# Designing a minibinder against a PhiE125 gp8 family phage protein

Let's begin with a tryptophan. It sits in a loop of our target, a PhiE125 gp8 family phage protein, between a glycine and a leucine, and offers a broad aromatic surface to a binder. Ours is a helical minibinder of 63 residues. The structures are computed rather than measured, and every verdict on binding is a prediction drawn from a modeled interface.

Target sequence: MRLTRTVAPAAAPLSVAQAKEQAEFEGDHRDSMIADQIAAAVDLLDGPTGWLGRAIVTQTWMLELPSWPSCLVLPVEPVQSVSVSYLDISGAEVQVSAESHYLLQNPGMAAELHWSSGWVPPAVSKTAPLPVRISMVAGYGDAAACPPAIRQAIRMLVAHWMAVREGVNVGNIVSEVPLAVGALLARYRRMV

Starting binder: MTKEEFEKIYEDYKKYLKERGISKNDYEKVKLALREFLESLEMDPGTVLILMKRIKNRMKEEQ

Modelled complex:
């Protein structure tokens, strides 16, 4: 099977302006550097392959499968919506009716994709290795919907990396930031 | 963490990728493997995040 991101988040969950307010930076001369550190923090945390194992800002992932599953624990969370398609025997992509499936989910947990009663799996391409496609829209919402603990953890990582870049390296206060970040994020980490 | 400790971890991570046949061009697989590798070392979450960034930067420099 193959899992790929098909629509990236529209924005980071923390703006440069918000990061500057916390650190009390004046002027714009560090803006590109702060933006880079925000992007680095998001890259480390975000998505099914990130440290959280959860999508932060709304994004879309595609799961490609060799055959129809009987049911499926979705690899991306929190799931907002799912669409299903497949490559038919002629190689054409066909959309599955939204009424053919449903989600079972609890807040903050992995969703399950189930087929409606009476659904019959259609024939799929015999030549495509991964003809079944499941598109998942996932995340907490837009940047404003990001959980405060996640936003604060990003803020702390950015502050830490800005301090390290300026030669404030190793030991004391810098070493304690990692523990606080872990505590903030513990509730949001996907346990697989 | 000493420079020697970091270099050992980095070399072990490169072995981890090679043993699993993970191409450095497959960004999402590399990212997941890095998380899994560092967590196998039983480090605290904050240390894992710092090392994830250091190792990713080091790999970019070597490309």
């Amino acid at each position: 099977m193959r899992l790929t991101r098909t629509v990236a988040p529209a924005a980071a969950p923390l703006s440069v302006a918000q990061a500057k307010e916390q650190a009390e930076f004046e002027g714009d001369h560090r803006d590109s550097m702060i933006a880079d550190q925000i992007a680095a923090a998001v890259d480390l945390l975000d998505g099914p392959t990130g440290w959280l194992g959860r999508a932060i800002v709304t994004q879309t992932w595609m799961l490609e499968l060799p055959s129809w599953p009987s049911c499926l624990v979705l690899p991306v969370e929190p799931v907002q919506s799912v669409s299903v398609s497949y490559l038919d025997i002629s190689g054409a992509e066909v959309q599955v009716s939204a009424e053919s499936h449903y989600l079972l989910q609890n807040p903050g947990m992995a969703a399950e994709l189930h087929w409606s009663s009476g659904w019959v799996p259609p024939a799929v391409s015999k030549t495509a290795p991964l003809p079944v496609r499941i598109s998942m829209v996932a995340g907490y919402g837009d940047a404003a919907a990001c959980p405060p603990a996640i936003r604060q953890a990003i803020r702390m990582l950015v502050a830490h990396w800005m301090a390290v870049r300026e030669g404030v390296n190793v030991g004391n206060i810098v070493s304690e930031v990692p523990l606080a970040v872990g505590a903030l994020l513990a509730r949001y980490r996907r346990m697989v | 963490m000493t420079k020697e400790e970091f270099e050992k971890i980095y070399e072990d991570y490169k072995k981890y990728l090679k043993e699993r046949g993970i191409s450095k061009n497959d960004y999402e697989k590399v990212k997941l493997a890095l998380r899994e590798f560092l967590e196998s070392l039983e480090m605290d979450p904050g240390t894992v995040l710092i090392l994830m960034k250091r190792i990713k930067n080091r790999m970019k420099e070597e490309q």

That tryptophan is the target's Trp51. The binder's second helix runs along its loop and makes polar contacts with the target's Asp43, Thr49 and Arg189. The third helix lies against the target's Leu44, Trp51, Trp161 and Pro178. This design is our first lead, and each mutant is made from, and compared with, the current lead.

## 1. p.Gly46Asp

With p.Gly46Asp on the binder, predicted binding is far down. Gly46, in the third helix, just grazes the target's Pro178, and the mutant has no reliable docking arrangement. Perhaps this spot has no room for a side chain, especially a charged one facing nonpolar neighbors.

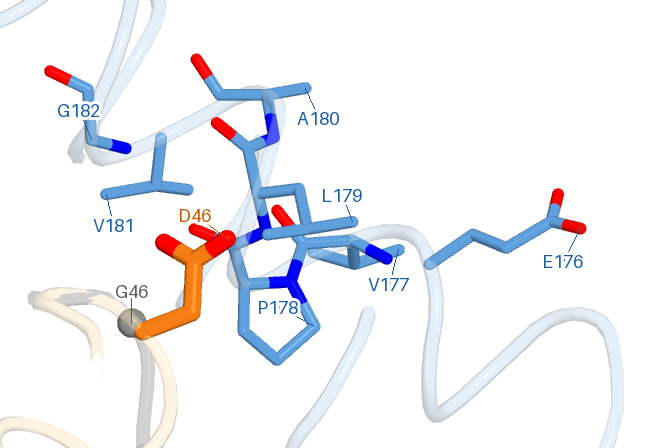
The p.Gly46Asp mutant overlaid on the earlier pose near target Pro178 and Leu179, with the old residue gray, the new one orange and the target blue. Each close-up shows one of several predicted models, with close polar atoms joined by dashes; the text goes by what most predictions agree on, which may be fewer bonds.

## 2. p.Arg35Glu

The p.Arg35Glu variant is predicted to lose affinity. The binder's Arg35, in the second helix, hydrogen-bonds to the backbone of target Gly50 and rests on Trp51, though close to the positive Arg189. Glutamate removes that repulsion, yet the mutant's placement becomes uncertain. Arginine's reach and hydrogen bonding probably outweigh its awkward charge.

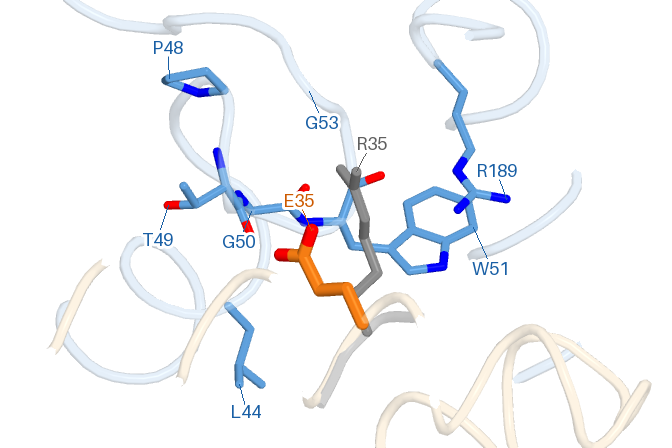
The p.Arg35Glu mutant overlaid on the earlier pose, beside target Gly50, Trp51 and Arg189.

## 3. p.Glu39Gln

Predicted binding with p.Glu39Gln holds. Glu39, in the second helix, forms a salt bridge with target Arg189. Neutral glutamine instead lies against Arg189 and Trp51, while the binder's Val48 picks up Trp51 and its Arg35 no longer crowds Arg189. The salt bridge seems replaceable, but we keep the current lead.

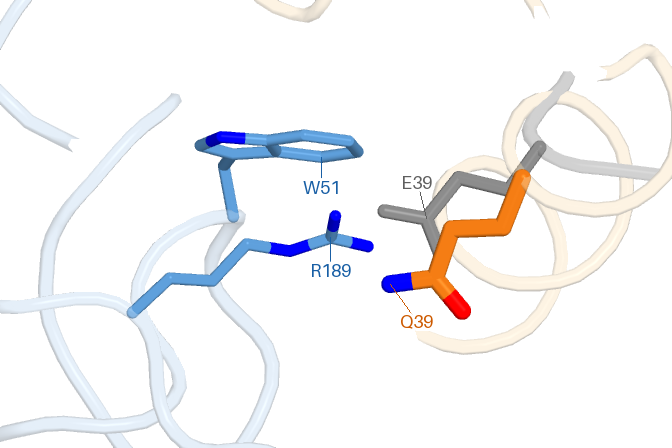
The p.Glu39Gln change beside target Trp51 and Arg189.

## 4. p.Glu28Ser/p.Arg35Ile

With p.Glu28Ser/p.Arg35Ile, expected binding falls sharply. The binder's Glu28, also in the second helix, hydrogen-bonds to target Thr49 and touches Trp61. Serine is much shorter, and isoleucine cannot make Arg35's hydrogen bond. No dependable pose emerges, and we cannot divide the blame between the changes.

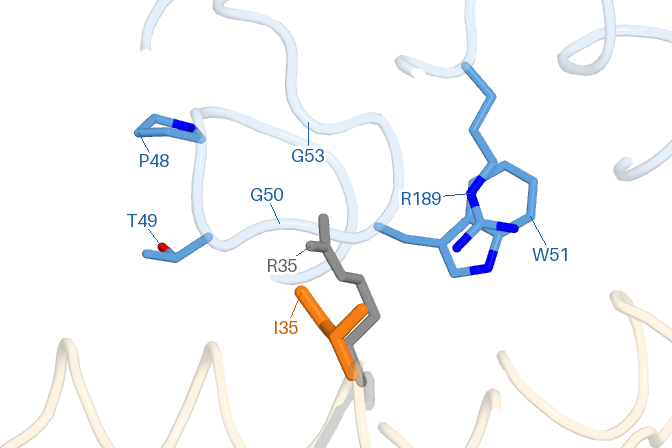
The p.Arg35Ile change overlaid on the earlier pose, near target Gly50, Trp51 and Arg189.

## 5. p.Glu39Thr

The p.Glu39Thr variant keeps about the same predicted affinity. Threonine replaces the salt bridge to target Arg189 with a hydrogen bond. Together with the glutamine result, this suggests that a neutral polar side chain serves as well as an acid. Glu39 stays.

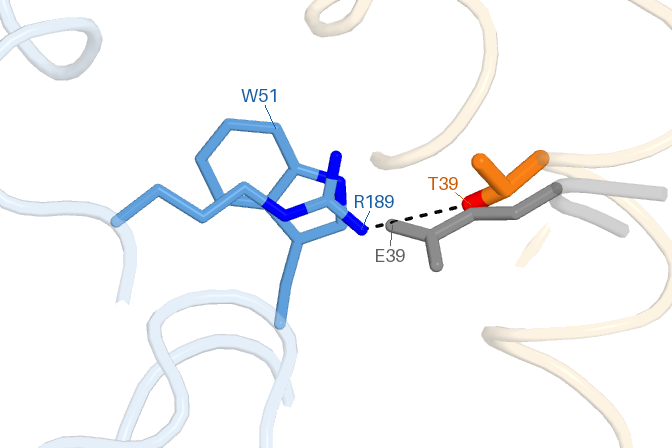
The p.Glu39Thr change beside target Trp51 and Arg189.

## 6. p.Glu28Lys

Modeled binding with p.Glu28Lys worsens. Glutamate can accept a hydrogen bond from the side chain of target Thr49, whereas lysine can only donate and carries the opposite charge. The mutant finds no convincing pose, which plausibly reflects the loss of that anchor on the loop.

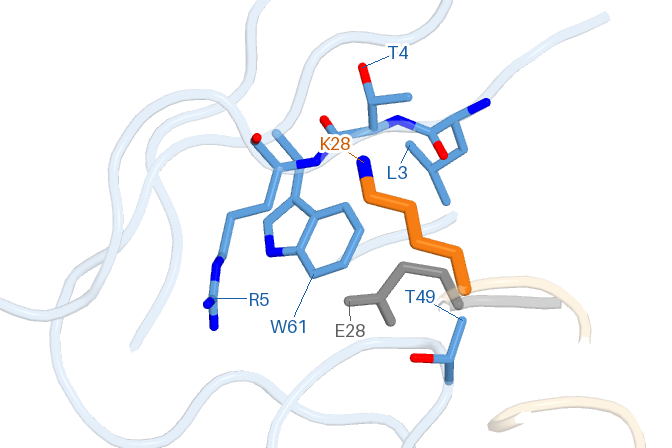
The p.Glu28Lys mutant overlaid on the earlier pose, near target Arg5, Thr49 and Trp61.

## 7. p.Ile50Tyr/p.Lys53Arg

With p.Ile50Tyr/p.Lys53Arg, predicted binding is up. Both changes are in the third helix. Where Ile50 meets target Pro178, the larger tyrosine reaches Ser175. Arginine keeps lysine's hydrogen bond to target Gln37 and its contact with Trp161, but not the one with Leu44. The binder's Leu49 also leaves target Leu45.

Longer reach may help, although this mutant cannot say which change matters. The pair becomes the current lead.

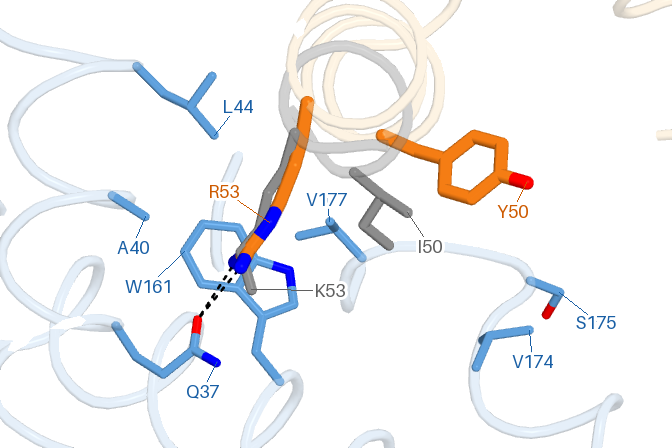
The p.Ile50Tyr/p.Lys53Arg changes among target Gln37, Leu44, Trp161 and Ser175.

## 8. p.Thr47Met

The p.Thr47Met variant makes a large gain in predicted affinity. Thr47, in the third helix, only brushes target Glu176, while methionine lies against the hydrophobic Val174 and Leu179.

Its neighbors adjust too. The binder's Pro45 trades packing on target Trp51 for a backbone hydrogen bond to it, Leu49 reaches target Val181, and Tyr50 settles on Pro178. Binder Glu28 leaves Trp61, and Arg35 no longer crowds Arg189. A better-seated helix may therefore explain much of the gain. We carry Met47 forward.

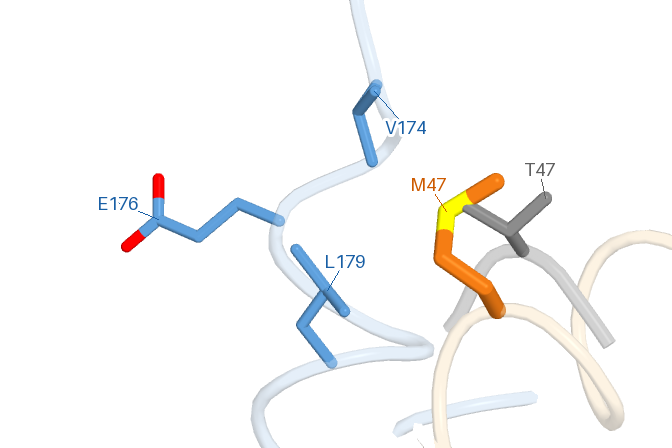
The p.Thr47Met change beside target Val174, Glu176 and Leu179.

## 9. p.Asp44Glu

Computed binding with p.Asp44Glu holds. The binder's Asp44, in the loop before the third helix, now only skims target Leu179, and glutamate does the same. A slightly longer acid apparently finds nothing new, so Asp44 remains.

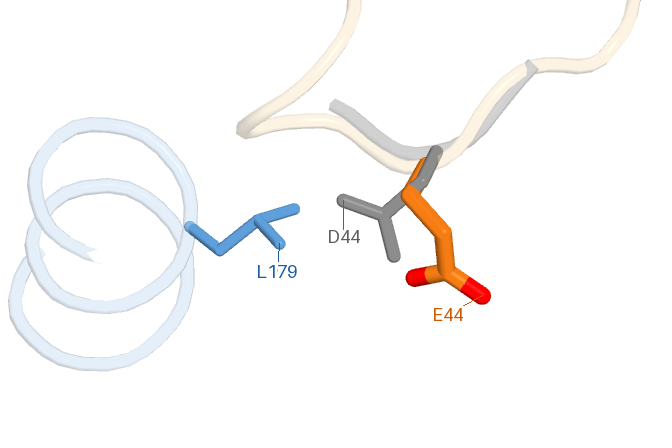
The p.Asp44Glu change next to target Leu179.

## 10. p.Tyr50Ile

With p.Tyr50Ile, predicted binding is far down. This restores the original residue while keeping Met47 and Arg53. Tyrosine lies on target Pro178, and with isoleucine the binder has no trustworthy pose. So Tyr50 matters in its own right in this background, perhaps because a flat ring fits well against proline.

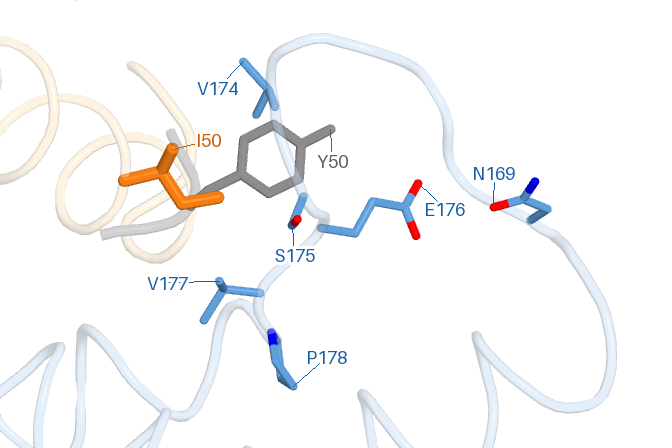
The p.Tyr50Ile change near target Val174, Ser175 and Pro178.

## 11. p.Val48Tyr

The p.Val48Tyr variant is expected to lose much of its affinity. Val48, in the third helix, sits against target Trp51. You might picture tyrosine stacking there, but no clear binding arrangement appears. The likely problem is too much bulk for a space that valine already fills.

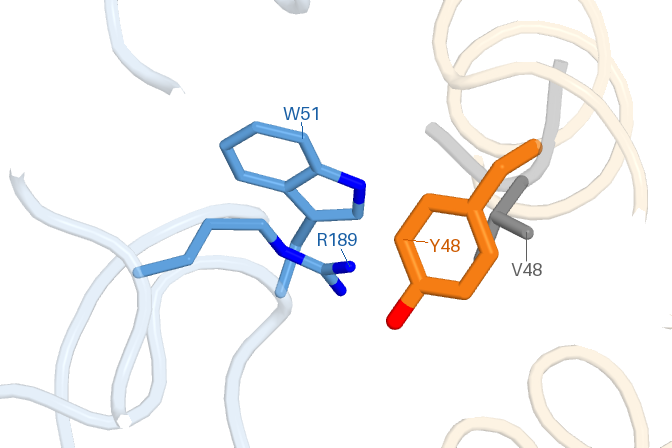
The p.Val48Tyr mutant overlaid on the earlier pose, beside target Trp51 and Arg189.

## 12. p.Asp44Met/p.Tyr50Asn

Predicted binding with p.Asp44Met/p.Tyr50Asn worsens greatly. Met44 still hardly meets target Leu179, while Asn50 gives up Pro178 and only grazes His160 and Trp161. The binder's Pro45 reverts from hydrogen bonding to packing on target Trp51, Val48 loses Trp51, and Leu49 loses target Leu44. Binder Arg35 again approaches Arg189.

Given the previous change at position 50, the missing tyrosine is the natural suspect, but Met44 is not tested alone.

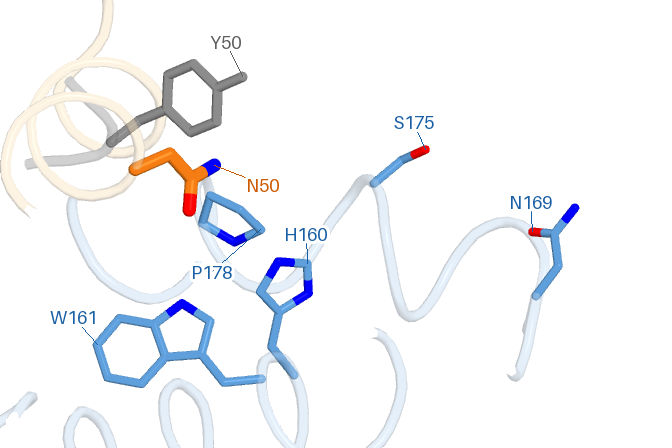
The p.Tyr50Asn change near target His160, Trp161 and Pro178.

## 13. p.Leu32Ser

With p.Leu32Ser, modeled binding drops steeply. Leu32, in the second helix, leans on target Thr49, whereas serine makes no lasting contact. The binder shifts, and its Arg35 loses a hydrogen bond to the backbone of target Pro48. Leucine's nonpolar bulk seems to hold this helix in position.

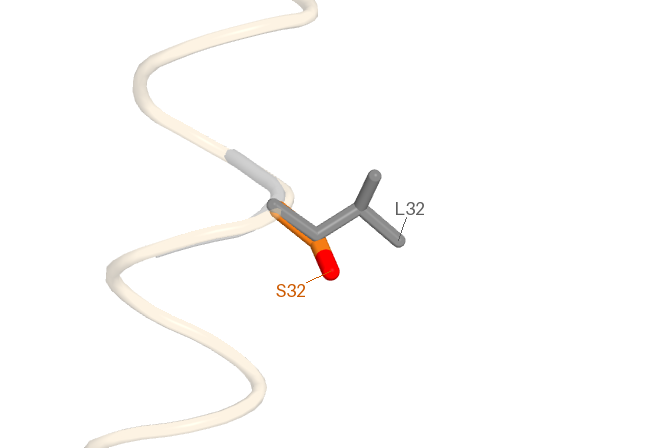
The p.Leu32Ser change, with the old binder overlaid on the new pose and no target residue near enough to draw.

## 14. p.Met47Leu

The p.Met47Leu variant is predicted to keep its affinity. Leucine loses methionine's contact with target Val174 and only brushes Leu179, so those contacts alone cannot explain Met47's advantage over threonine. Both residues are hydrophobic and favor helices more than threonine does, which may be what counts. Met47 stays.

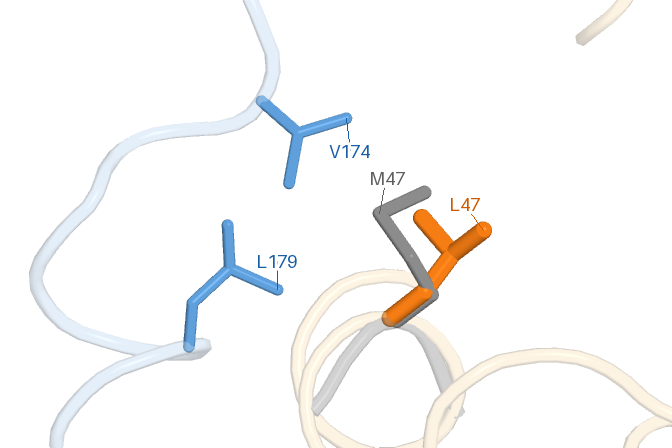
The p.Met47Leu change beside target Val174 and Leu179.

## 15. p.Tyr50Trp

Expected binding with p.Tyr50Trp worsens greatly. Tryptophan meets target Ser175 instead of Pro178. As in the asparagine mutant, the binder's Pro45 loses its hydrogen bond to target Trp51, Val48 and Leu49 lose packing, and Arg35 nears Arg189. Being aromatic is not enough, and the larger ring probably unseats the helix.

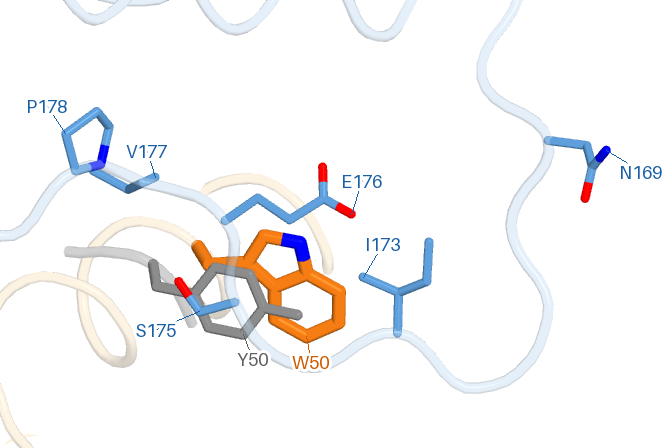
The p.Tyr50Trp change near target Ile173, Ser175 and Pro178.

## 16. p.Lys56Leu

With p.Lys56Leu, predicted binding is up. Lys56, in the third helix, forms a salt bridge with target Asp43, while leucine makes only glancing contact with target Leu44. The contacts do not explain the gain. Possibly the bridge adds little when the binder's Tyr27 and Lys31 already engage Asp43. Leu56 joins the current lead.

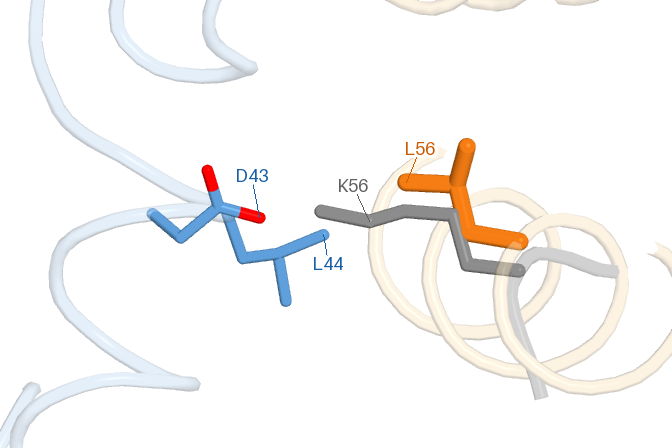
The p.Lys56Leu change beside target Asp43 and Leu44.

## 17. p.Pro45Phe/p.Arg53Leu

The p.Pro45Phe/p.Arg53Leu variant suffers a large loss of predicted affinity. Phe45 retains the backbone hydrogen bond to target Trp51 and adds packing on Trp51, Gly182, Leu185, Ala186 and Arg189. Leu53 still touches target Leu44 and Trp161, but cannot hydrogen-bond to Gln37.

Losing that bond, or losing proline's rigidity at the start of the helix, could be responsible. Either way, broader contact does not guarantee a better prediction.

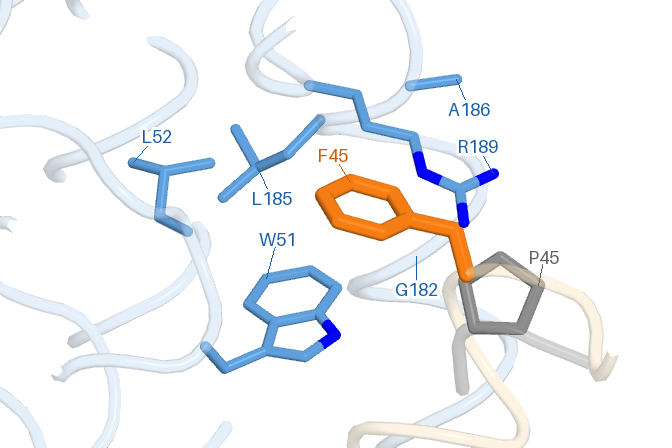
The p.Pro45Phe change among target Trp51, Gly182, Leu185, Ala186 and Arg189.

## What this target wants

The best design is p.Thr47Met/p.Ile50Tyr/p.Lys53Arg/p.Lys56Leu. Its interface is confidently modeled, and it is predicted to bind far better than the starting binder.

Final binder: MTKEEFEKIYEDYKKYLKERGISKNDYEKVKLALREFLESLEMDPGMVLYLMRRILNRMKEEQ

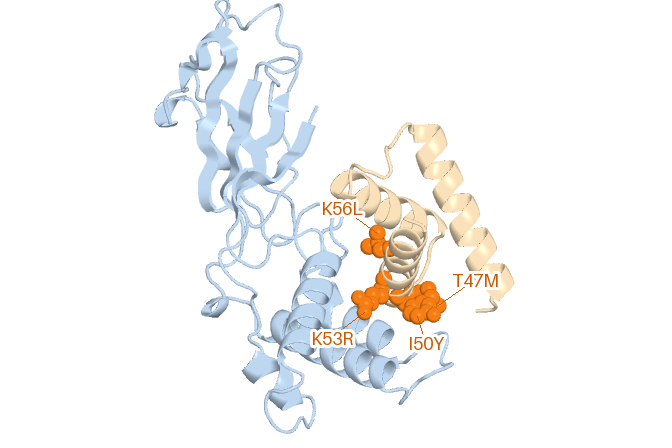
The final complex, with the target pale blue, the binder pale orange and the side chains that differ from the start as orange spheres.

On the binder's second helix, the predictions favor keeping the grip on the target's loop: acidic Glu28 and nonpolar Leu32 at Thr49, and long, hydrogen-bonding Arg35 at the Pro48 and Gly50 backbone. Binder position 39 accepts glutamate, glutamine or threonine. Tyr27 and Lys31 hold target Asp43, though neither is varied here.

On the third helix, they favor a closely fitted, mostly hydrophobic face. That means methionine or leucine at 47, tyrosine at 50 against target Val174 and Pro178, compact Val48 on Trp51, and leucine over lysine at 56. The unvaried Leu49 and Met52 cover target Leu44 and Trp51. Binder Pro45 and Arg53, which hydrogen-bond to Trp51 and Gln37, are worth keeping, although their separate contributions are unresolved.

The predictions argue against reversing the charge at binder position 28 or 35, shrinking Leu32 to serine, putting aspartate at 46 or a bulky ring at 48, and replacing Tyr50, even with a larger aromatic.